The target was the bacterial mercuric resistance operon regulatory protein.

Target sequence: MSDRPLTINGTAKKAGVGIETIRYYQRIGLIDQPEKPLSGYRVYSEDTISRLRFIQRAKELGFSLAEISRLLALGDGSCRETKELAAQKLEIIKSKLQDLQSMASTLEKLIKSCESNQDHQGCPIITAIAQR

Starting minibinder: GQEEETEEILASVRRLLEEELPDELSDDEIAAIMAYVESQAAGMVGYEHEDYLTNDIFDVADAAIDAVLAAQ

The two are predicted to dock like this:
């Protein structure tokens, strides 16, 4: 079944982002805004959906929107600068992975111990989350 | 109905102002922009497609944002 042309609402749904996110990215130049036709609405491309998904994944990895803008330029010959930025972010990601693995290990121990006498605090799980 | 669509779009405009632009706009500026956008949206009747309504409301919001930022 053929649907409407790919509109801002359709793009948002397919990319899994809010319309406000798309308009913001257009405002700051991170993605292109299609021309508004004399009649009708702006038509978006599948490349825009792919770009939005890339931006969202890079944000999850801890990249700023400025850094993401640099990453999106990868295909233009800026590889050296991109490698340096990616290497810096890789180290941050490794540190976060280590933190998450430590938290998971702590929670496993606390869950296992909850069936017995907990040591000296009301809720060991709450204490571990607070990291005091 | 179009009233529900308008409310959803206005909620998205508020998220743009509060979540994507929080360091550029004061609370008073956000309130002024929302009041203006809501006022303009009230005159937007007879839209056949949600996408036209979305585009027009956000175009108004973007213009209001630009005007406020230029006045700072």
């Amino acid at each position: 079944m053929s649907d409407r042309p790919l509109t801002i609402n359709g793009t948002a749904k397919k990319a899994g982002v809010g319309i406000e996110t798309i308009r913001y990215y257009q405002r700051i130049g991170l993605i292109d805004q299609p021309e508004k036709p004399l009649s009708g609405y702006r038509v978006y491309s599948e490349d825009t959906i792919s770009r939005l998904r890339f931006i969202q994944r890079a944000k999850e990895l801890g990249f700023s929107l400025a850094e993401i803008s640099r990453l999106l330029a990868l295909g233009d010959g800026s590889c050296r600068e991109t490698k340096e930025l990616a290497a810096q972010k890789l180290e941050i990601i490794k540190s976060k992975l280590q933190d998450l693995q430590s938290m998971a290990s702590t929670l496993e121990k606390l869950i296992k111990s909850c069936e017995s006498n907990q040591d000296h605090q009301g809720c060991p799980i709450i204490t571990a989350i607070a990291q005091r | 109905g179009q009233e529900e669509e308008t409310e959803e779009i206005l909620a998205s405009v508020r998220r743009l102002l509060e979540e994507e632009l929080p360091d550029e706009l004061s609370d008073d500026e956000i309130a002024a922009i929302m009041a203006y956008v809501e006022s303009q949206a009230a005159g937007m009747v007879g839209y056949e497609h949600e996408d036209y309504l979305t585009n027009d409301i956000f175009d108004v919001a973007d213009a209001a944002i630009d005007a406020v930022l230029a006045a700072q």

All structures and binding effects described here were predicted by computation, and none was measured.

## Variant 1: L16W

Replacing L16 in the binder's first helix with tryptophan ranked worse than the starting design. The leucine had rested against target Y24, whereas the variant could not be placed reliably on the target. The indole may have been too large for the space, although there were no dependable contacts to confirm this.

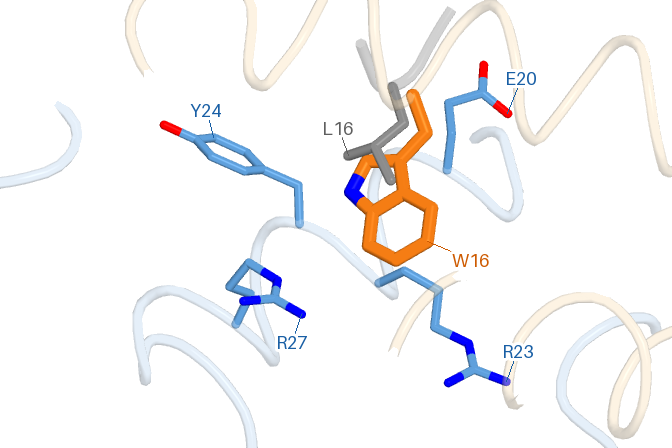
Binder L16W near target E20, R23, Y24 and R27, with the old side chain in gray, the new one in orange and target residues in blue. Throughout, dashed lines are the polar contacts of just the one model drawn; only those that persist from model to model count as bonds in the text.

## Variant 2: D56L

D56L, in the binder's third helix, was predicted to impair binding severely. The aspartate had formed a salt bridge with target K36, and with leucine the binding mode became uncertain. A hydrocarbon side chain cannot pair with a lysine's positive charge, which plausibly accounted for the loss.

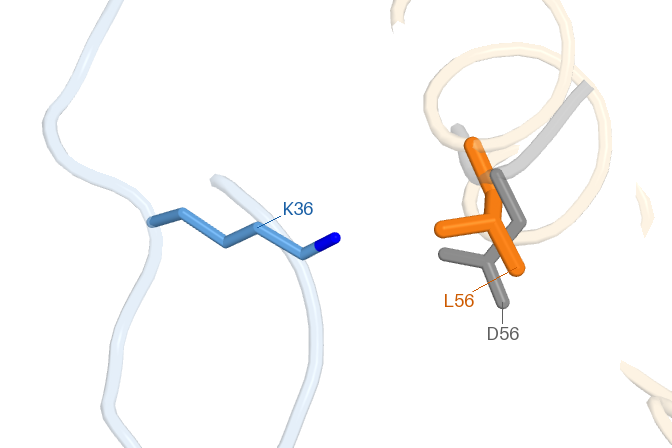
Binder D56L beside target K36, with the variant superimposed on the earlier pose.

## Variant 3: D51N

With D51N in helix 3, the binder was predicted to bind more weakly. D51 had hydrogen-bonded to target T7 and N9 and lain against target Y41; the variant gave no trustworthy arrangement. Asparagine keeps the shape but removes the charge and turns an acceptor into a donor, so the carboxylate itself probably mattered.

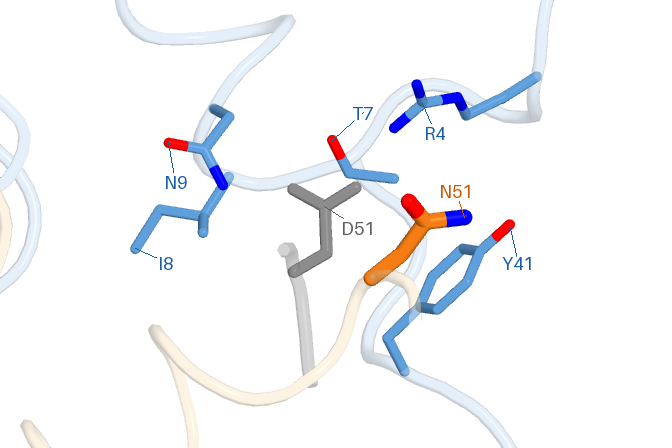
Binder D51N overlaid on the earlier pose, with target R4, T7, I8, N9 and Y41.

## Variant 4: T54A

The helix 3 replacement T54A was predicted to be tolerated, but brought no gain and was not kept. Threonine had touched target I8 and I19 and hydrogen-bonded to target N9, while alanine made no consistent contact. Binder E50 picked up a hydrogen bond to N9, which may have compensated.

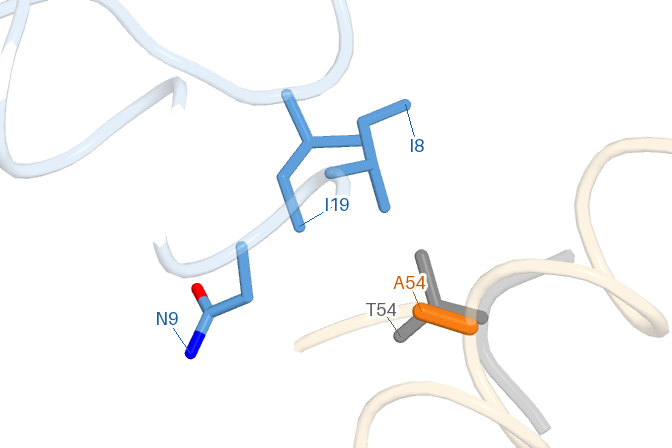
Binder T54A with target I8, N9 and I19.

## Variant 5: E20L

Changing the binder's E20, in helix 1, to leucine ranked far better. The glutamate had lain against target Y24 and made a backbone hydrogen bond with it. Leucine gave up that bond but packed against both Y24 and the target's own E20, which also gained a hydrogen bond from binder S12.

The replacement probably helped by removing a negative charge near a target carboxylate and by offering the tyrosine ring a nonpolar partner. This variant became the working design.

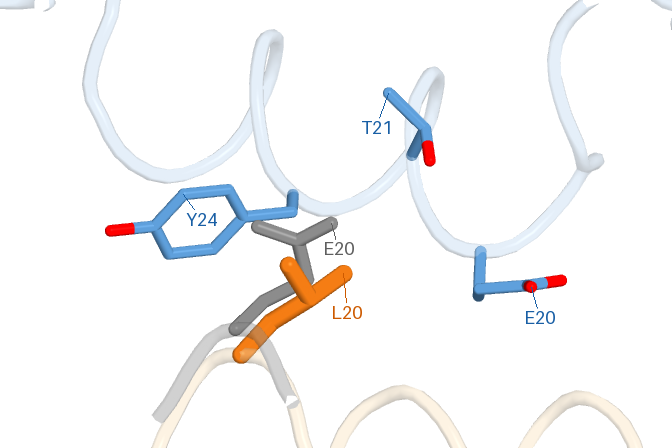
Binder E20L with target E20, T21 and Y24.

## Variant 6: L21W

L21W, in the loop after helix 1, was far inferior to the new working design by the score. Leucine had fitted against target Y24 and R27, but tryptophan only grazed R27. Binder S12 lost its hydrogen bond to target E20, binder L20 its packing on that residue, and binder T54 its contact with target I8. Such scattered losses suggested that the bulky ring shifted how the binder sat.

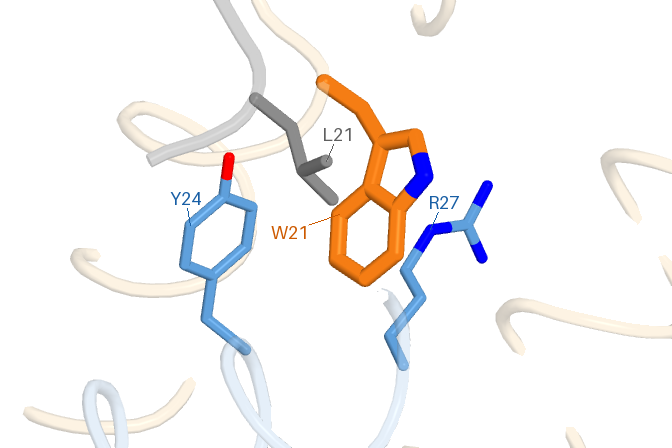
Binder L21W with target Y24 and R27.

## Variant 7: Y52D

The ranking was essentially unchanged by Y52D in helix 3, and the replacement was not adopted. Like tyrosine, aspartate lay against the target loop at G40 and Y41. It added a hydrogen bond to the Y41 backbone, and binder D51 gained one to the backbone of target N9. These bonds may only have repaid the cost of taking water away from charged groups.

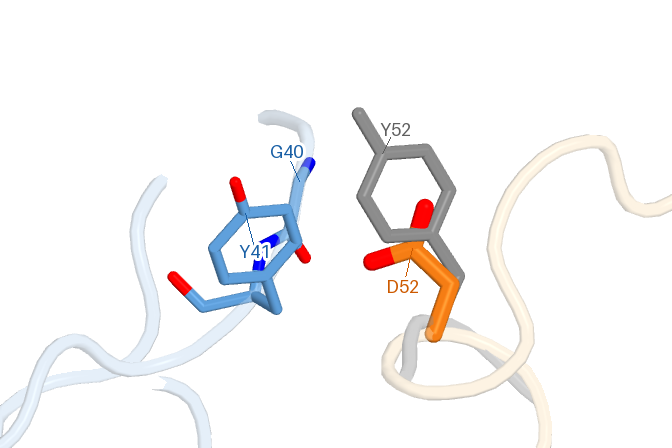
Binder Y52D beside target G40 and Y41.

## Variant 8: L16V

Valine in place of binder L16 was predicted to be very damaging. Leucine's contact with target Y24 gave way to a complex with no reliable geometry. Valine is shorter and less favorable in a helix, so it may have failed to reach the ring or unsettled helix 1. Together with the earlier tryptophan result, this suggested a position suited to leucine's particular size and shape.

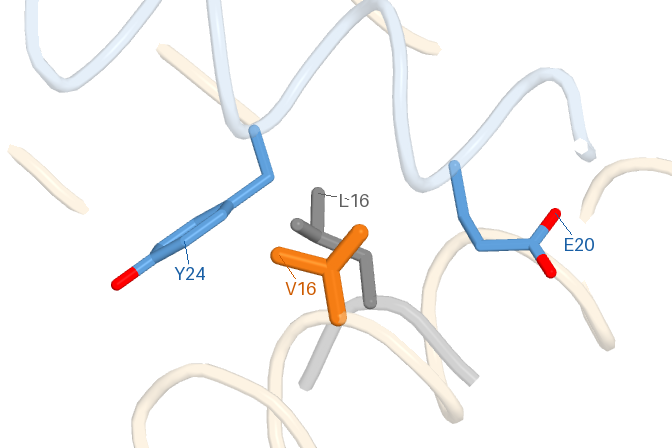
Binder L16V with target E20 and Y24.

## Variant 9: L20Y

L20Y in helix 1 ranked about level with the working design, so leucine stayed. Tyrosine preserved the packing on target E20 and Y24 and reached target T21, forming a hydrogen bond there. Binder S12 also bonded to the backbone of target E20, but binder E19 came close to that residue's like charge. Repulsion may have offset the added contacts.

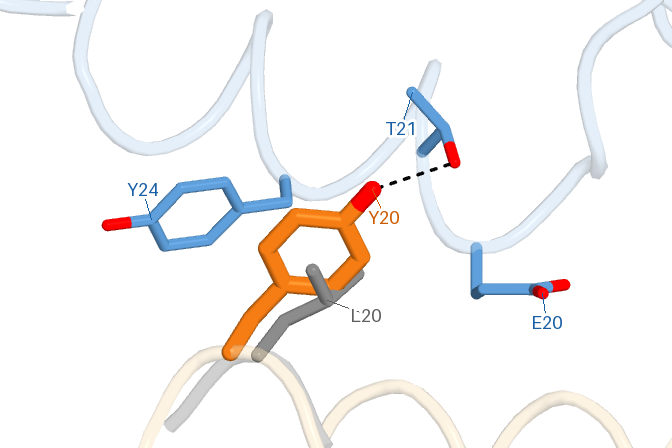
Binder L20Y with target E20, T21 and Y24.

## Variant 10: D59Q

The D59Q variant was predicted to bind much more weakly. From helix 3, the aspartate had formed salt bridges with target R23, K36 and R42. Glutamine made only marginal contact with K36, and binder T54 came away from target I8. This cluster of positive side chains appeared to need a negative partner, a role that a longer, neutral amide could not fill.

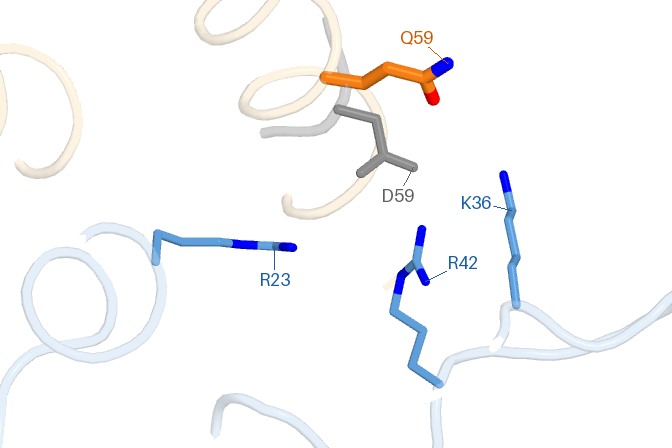
Binder D59Q with target R23, K36 and R42.

## Variant 11: N55D

N55D, also in helix 3, was predicted to improve binding. Asparagine had hydrogen-bonded to target R42; aspartate bonded to the backbone of R42 and nestled against both it and target Y41. Binder H49 came into contact with Y41, while binder Y52 lost its contact there.

A carboxylate is a good acceptor for a backbone NH, and its charge probably suited the basic residues nearby. The working design now carried E20L and N55D.

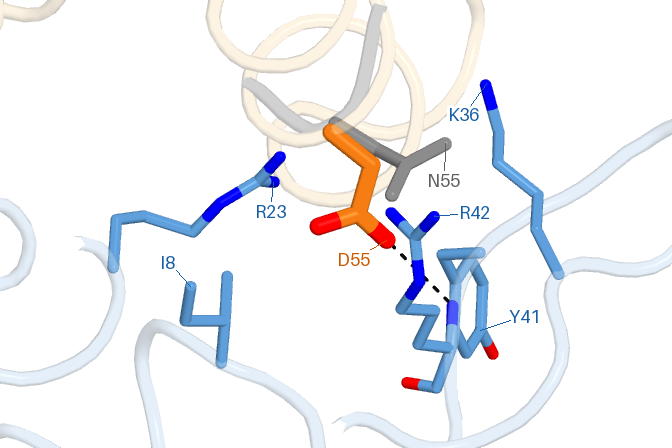
Binder N55D with target I8, R23, K36, Y41 and R42.

## Variant 12: F58D

Aspartate at binder position 58 in helix 3, F58D, ranked far worse than the updated working design. The phenyl ring had covered target I19, E20 and R23, and without it no convincing placement emerged. The likely costs were lost nonpolar packing and a new negative charge near target E20, which the neighboring arginine apparently could not make up for.

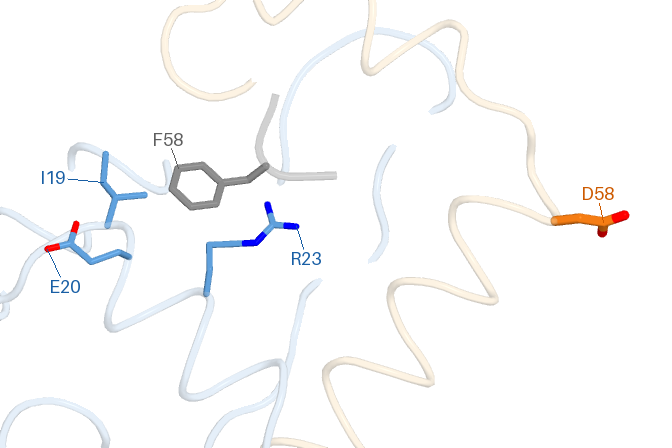
Binder F58D superimposed on the earlier pose, with target I19, E20 and R23.

## Variant 13: L20I

L20I was neither superior nor inferior by the score and was set aside. Isoleucine met target E20 and Y24 from helix 1 as leucine had. Target R27 lost its packing with binder L21 and a backbone hydrogen bond with binder D62, at no evident cost. Position 20 thus seemed to accept sizable hydrophobic side chains of several shapes.

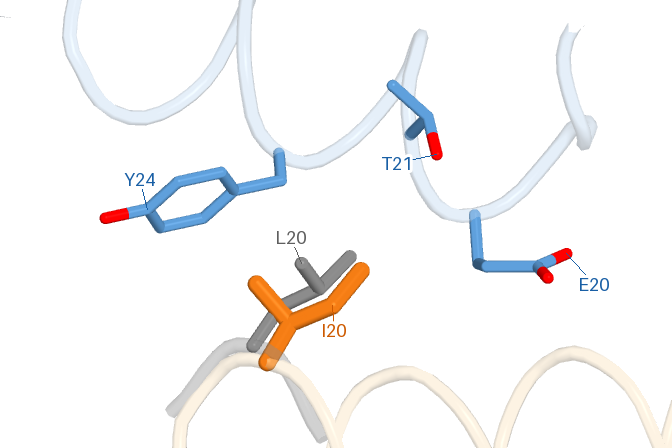
Binder L20I with target E20, T21 and Y24.

## Variant 14: F58Y

Adding a hydroxyl through F58Y was predicted to be tolerated, though the working design kept phenylalanine. Tyrosine still lay on target I19 and R23 but no longer on target E20, and binder D59 lost its salt bridge to target K36. The contrast with aspartate suggested that a ring over I19 and R23 was the important feature.

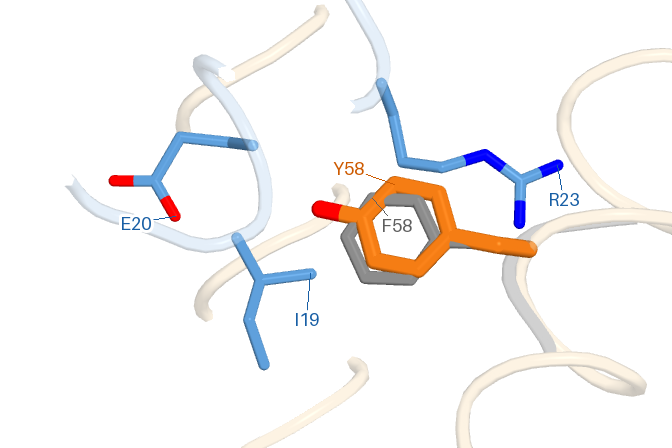
Binder F58Y with target I19, E20 and R23.

## Variant 15: Y52R

Predicted binding stayed about the same with Y52R, which was not carried forward. In the working design this helix 3 tyrosine rested on target S39 and G40. Arginine kept only G40, and binder D55 lost its packing against target Y41. Since an acid had been similarly neutral earlier, position 52 appeared to have little preference for charge.

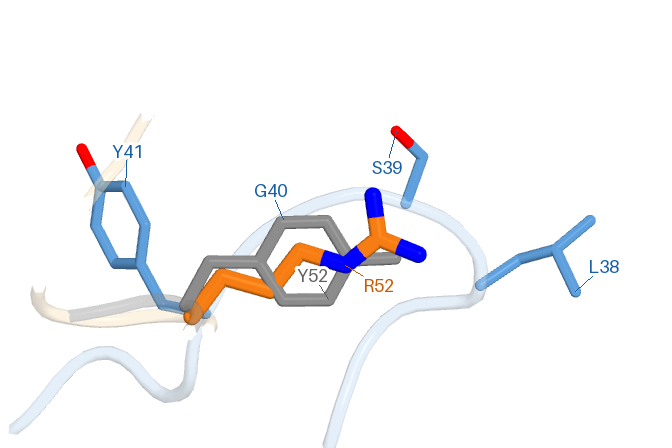
Binder Y52R beside target L38, S39, G40 and Y41.

## Variant 16: S12A

S12A in helix 1 ranked on a par with the working design, and serine was retained. By this stage serine only brushed target E20, as did alanine, so the hydroxyl probably contributed little. The salt bridge from binder D59 to target K36 disappeared, a change the local contacts did not explain.

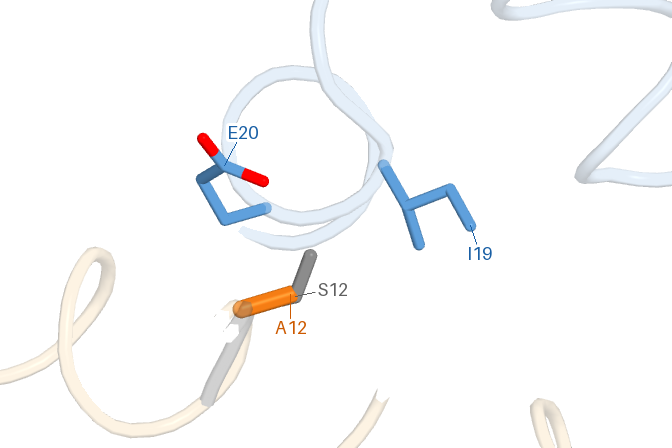
Binder S12A with target I19 and E20.

## Variant 17: H49E

H49E, in the loop before helix 3, was predicted to be neutral and left the working design as it was. Glutamate leaned on target Y41 as histidine had, suggesting that this contact did not require a ring. Binder D59 again lost its bridge to target K36 without a clear penalty.

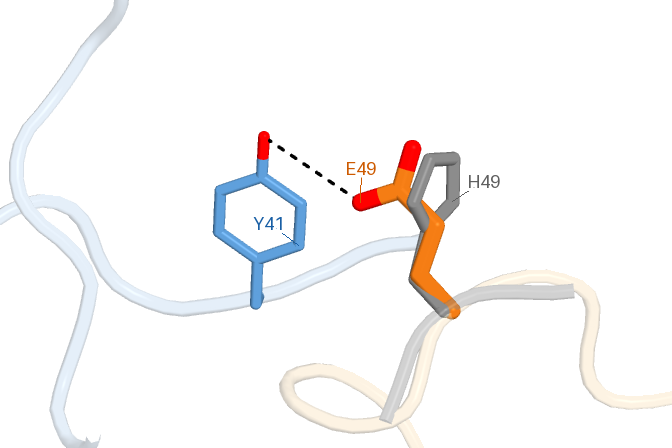
Binder H49E beside target Y41.

## Final design

The best design combined E20L and N55D. It ranked far better than the starting design, and its interface was predicted with confidence.

Final sequence: GQEEETEEILASVRRLLEELLPDELSDDEIAAIMAYVESQAAGMVGYEHEDYLTDDIFDVADAAIDAVLAAQ

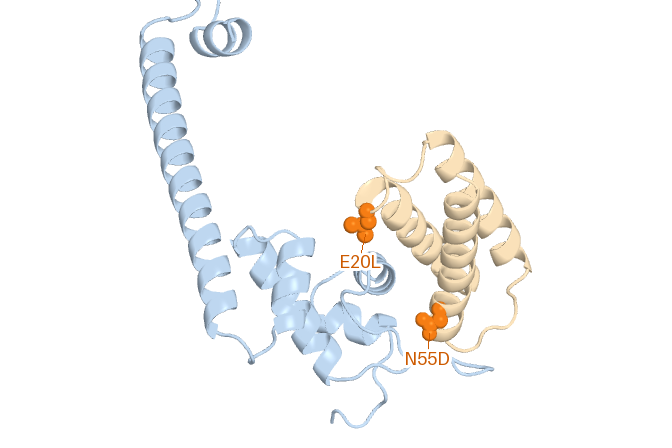
The final complex, with the target in pale blue, the binder in pale orange and the side chains changed by E20L and N55D as orange spheres.

## What the target wants from a binder

The predictions favored a hydrophobic patch around target Y24, supplied by binder L16, L20 and L21. Leucine was the best residue tried at 16 and 21, whereas leucine, isoleucine and tyrosine served about equally at 20. At binder position 58, they favored an aromatic ring over target I19 and R23.

They also favored carboxylates at specific places on binder helix 3: D51 for target T7 and N9, D55 for the backbone of target R42, D56 for target K36, and D59 for the basic cluster. D59's link to K36 seemed dispensable, pointing to target R23 and R42 as its main partners. The final model also paired binder R15 with target E20, binder D62 with target R23 and R27, and binder I65 and D66 with R27, but these positions were never varied.

Binder positions 12, 49, 52 and 54 tolerated the replacements tried, and extra hydrogen bonds did not by themselves ensure a better ranking. The predictions argued against neutralizing 51, 56 or 59, placing an acid at 20 or 58 near target E20, putting tryptophan at 16 or 21, and shortening L16 to valine.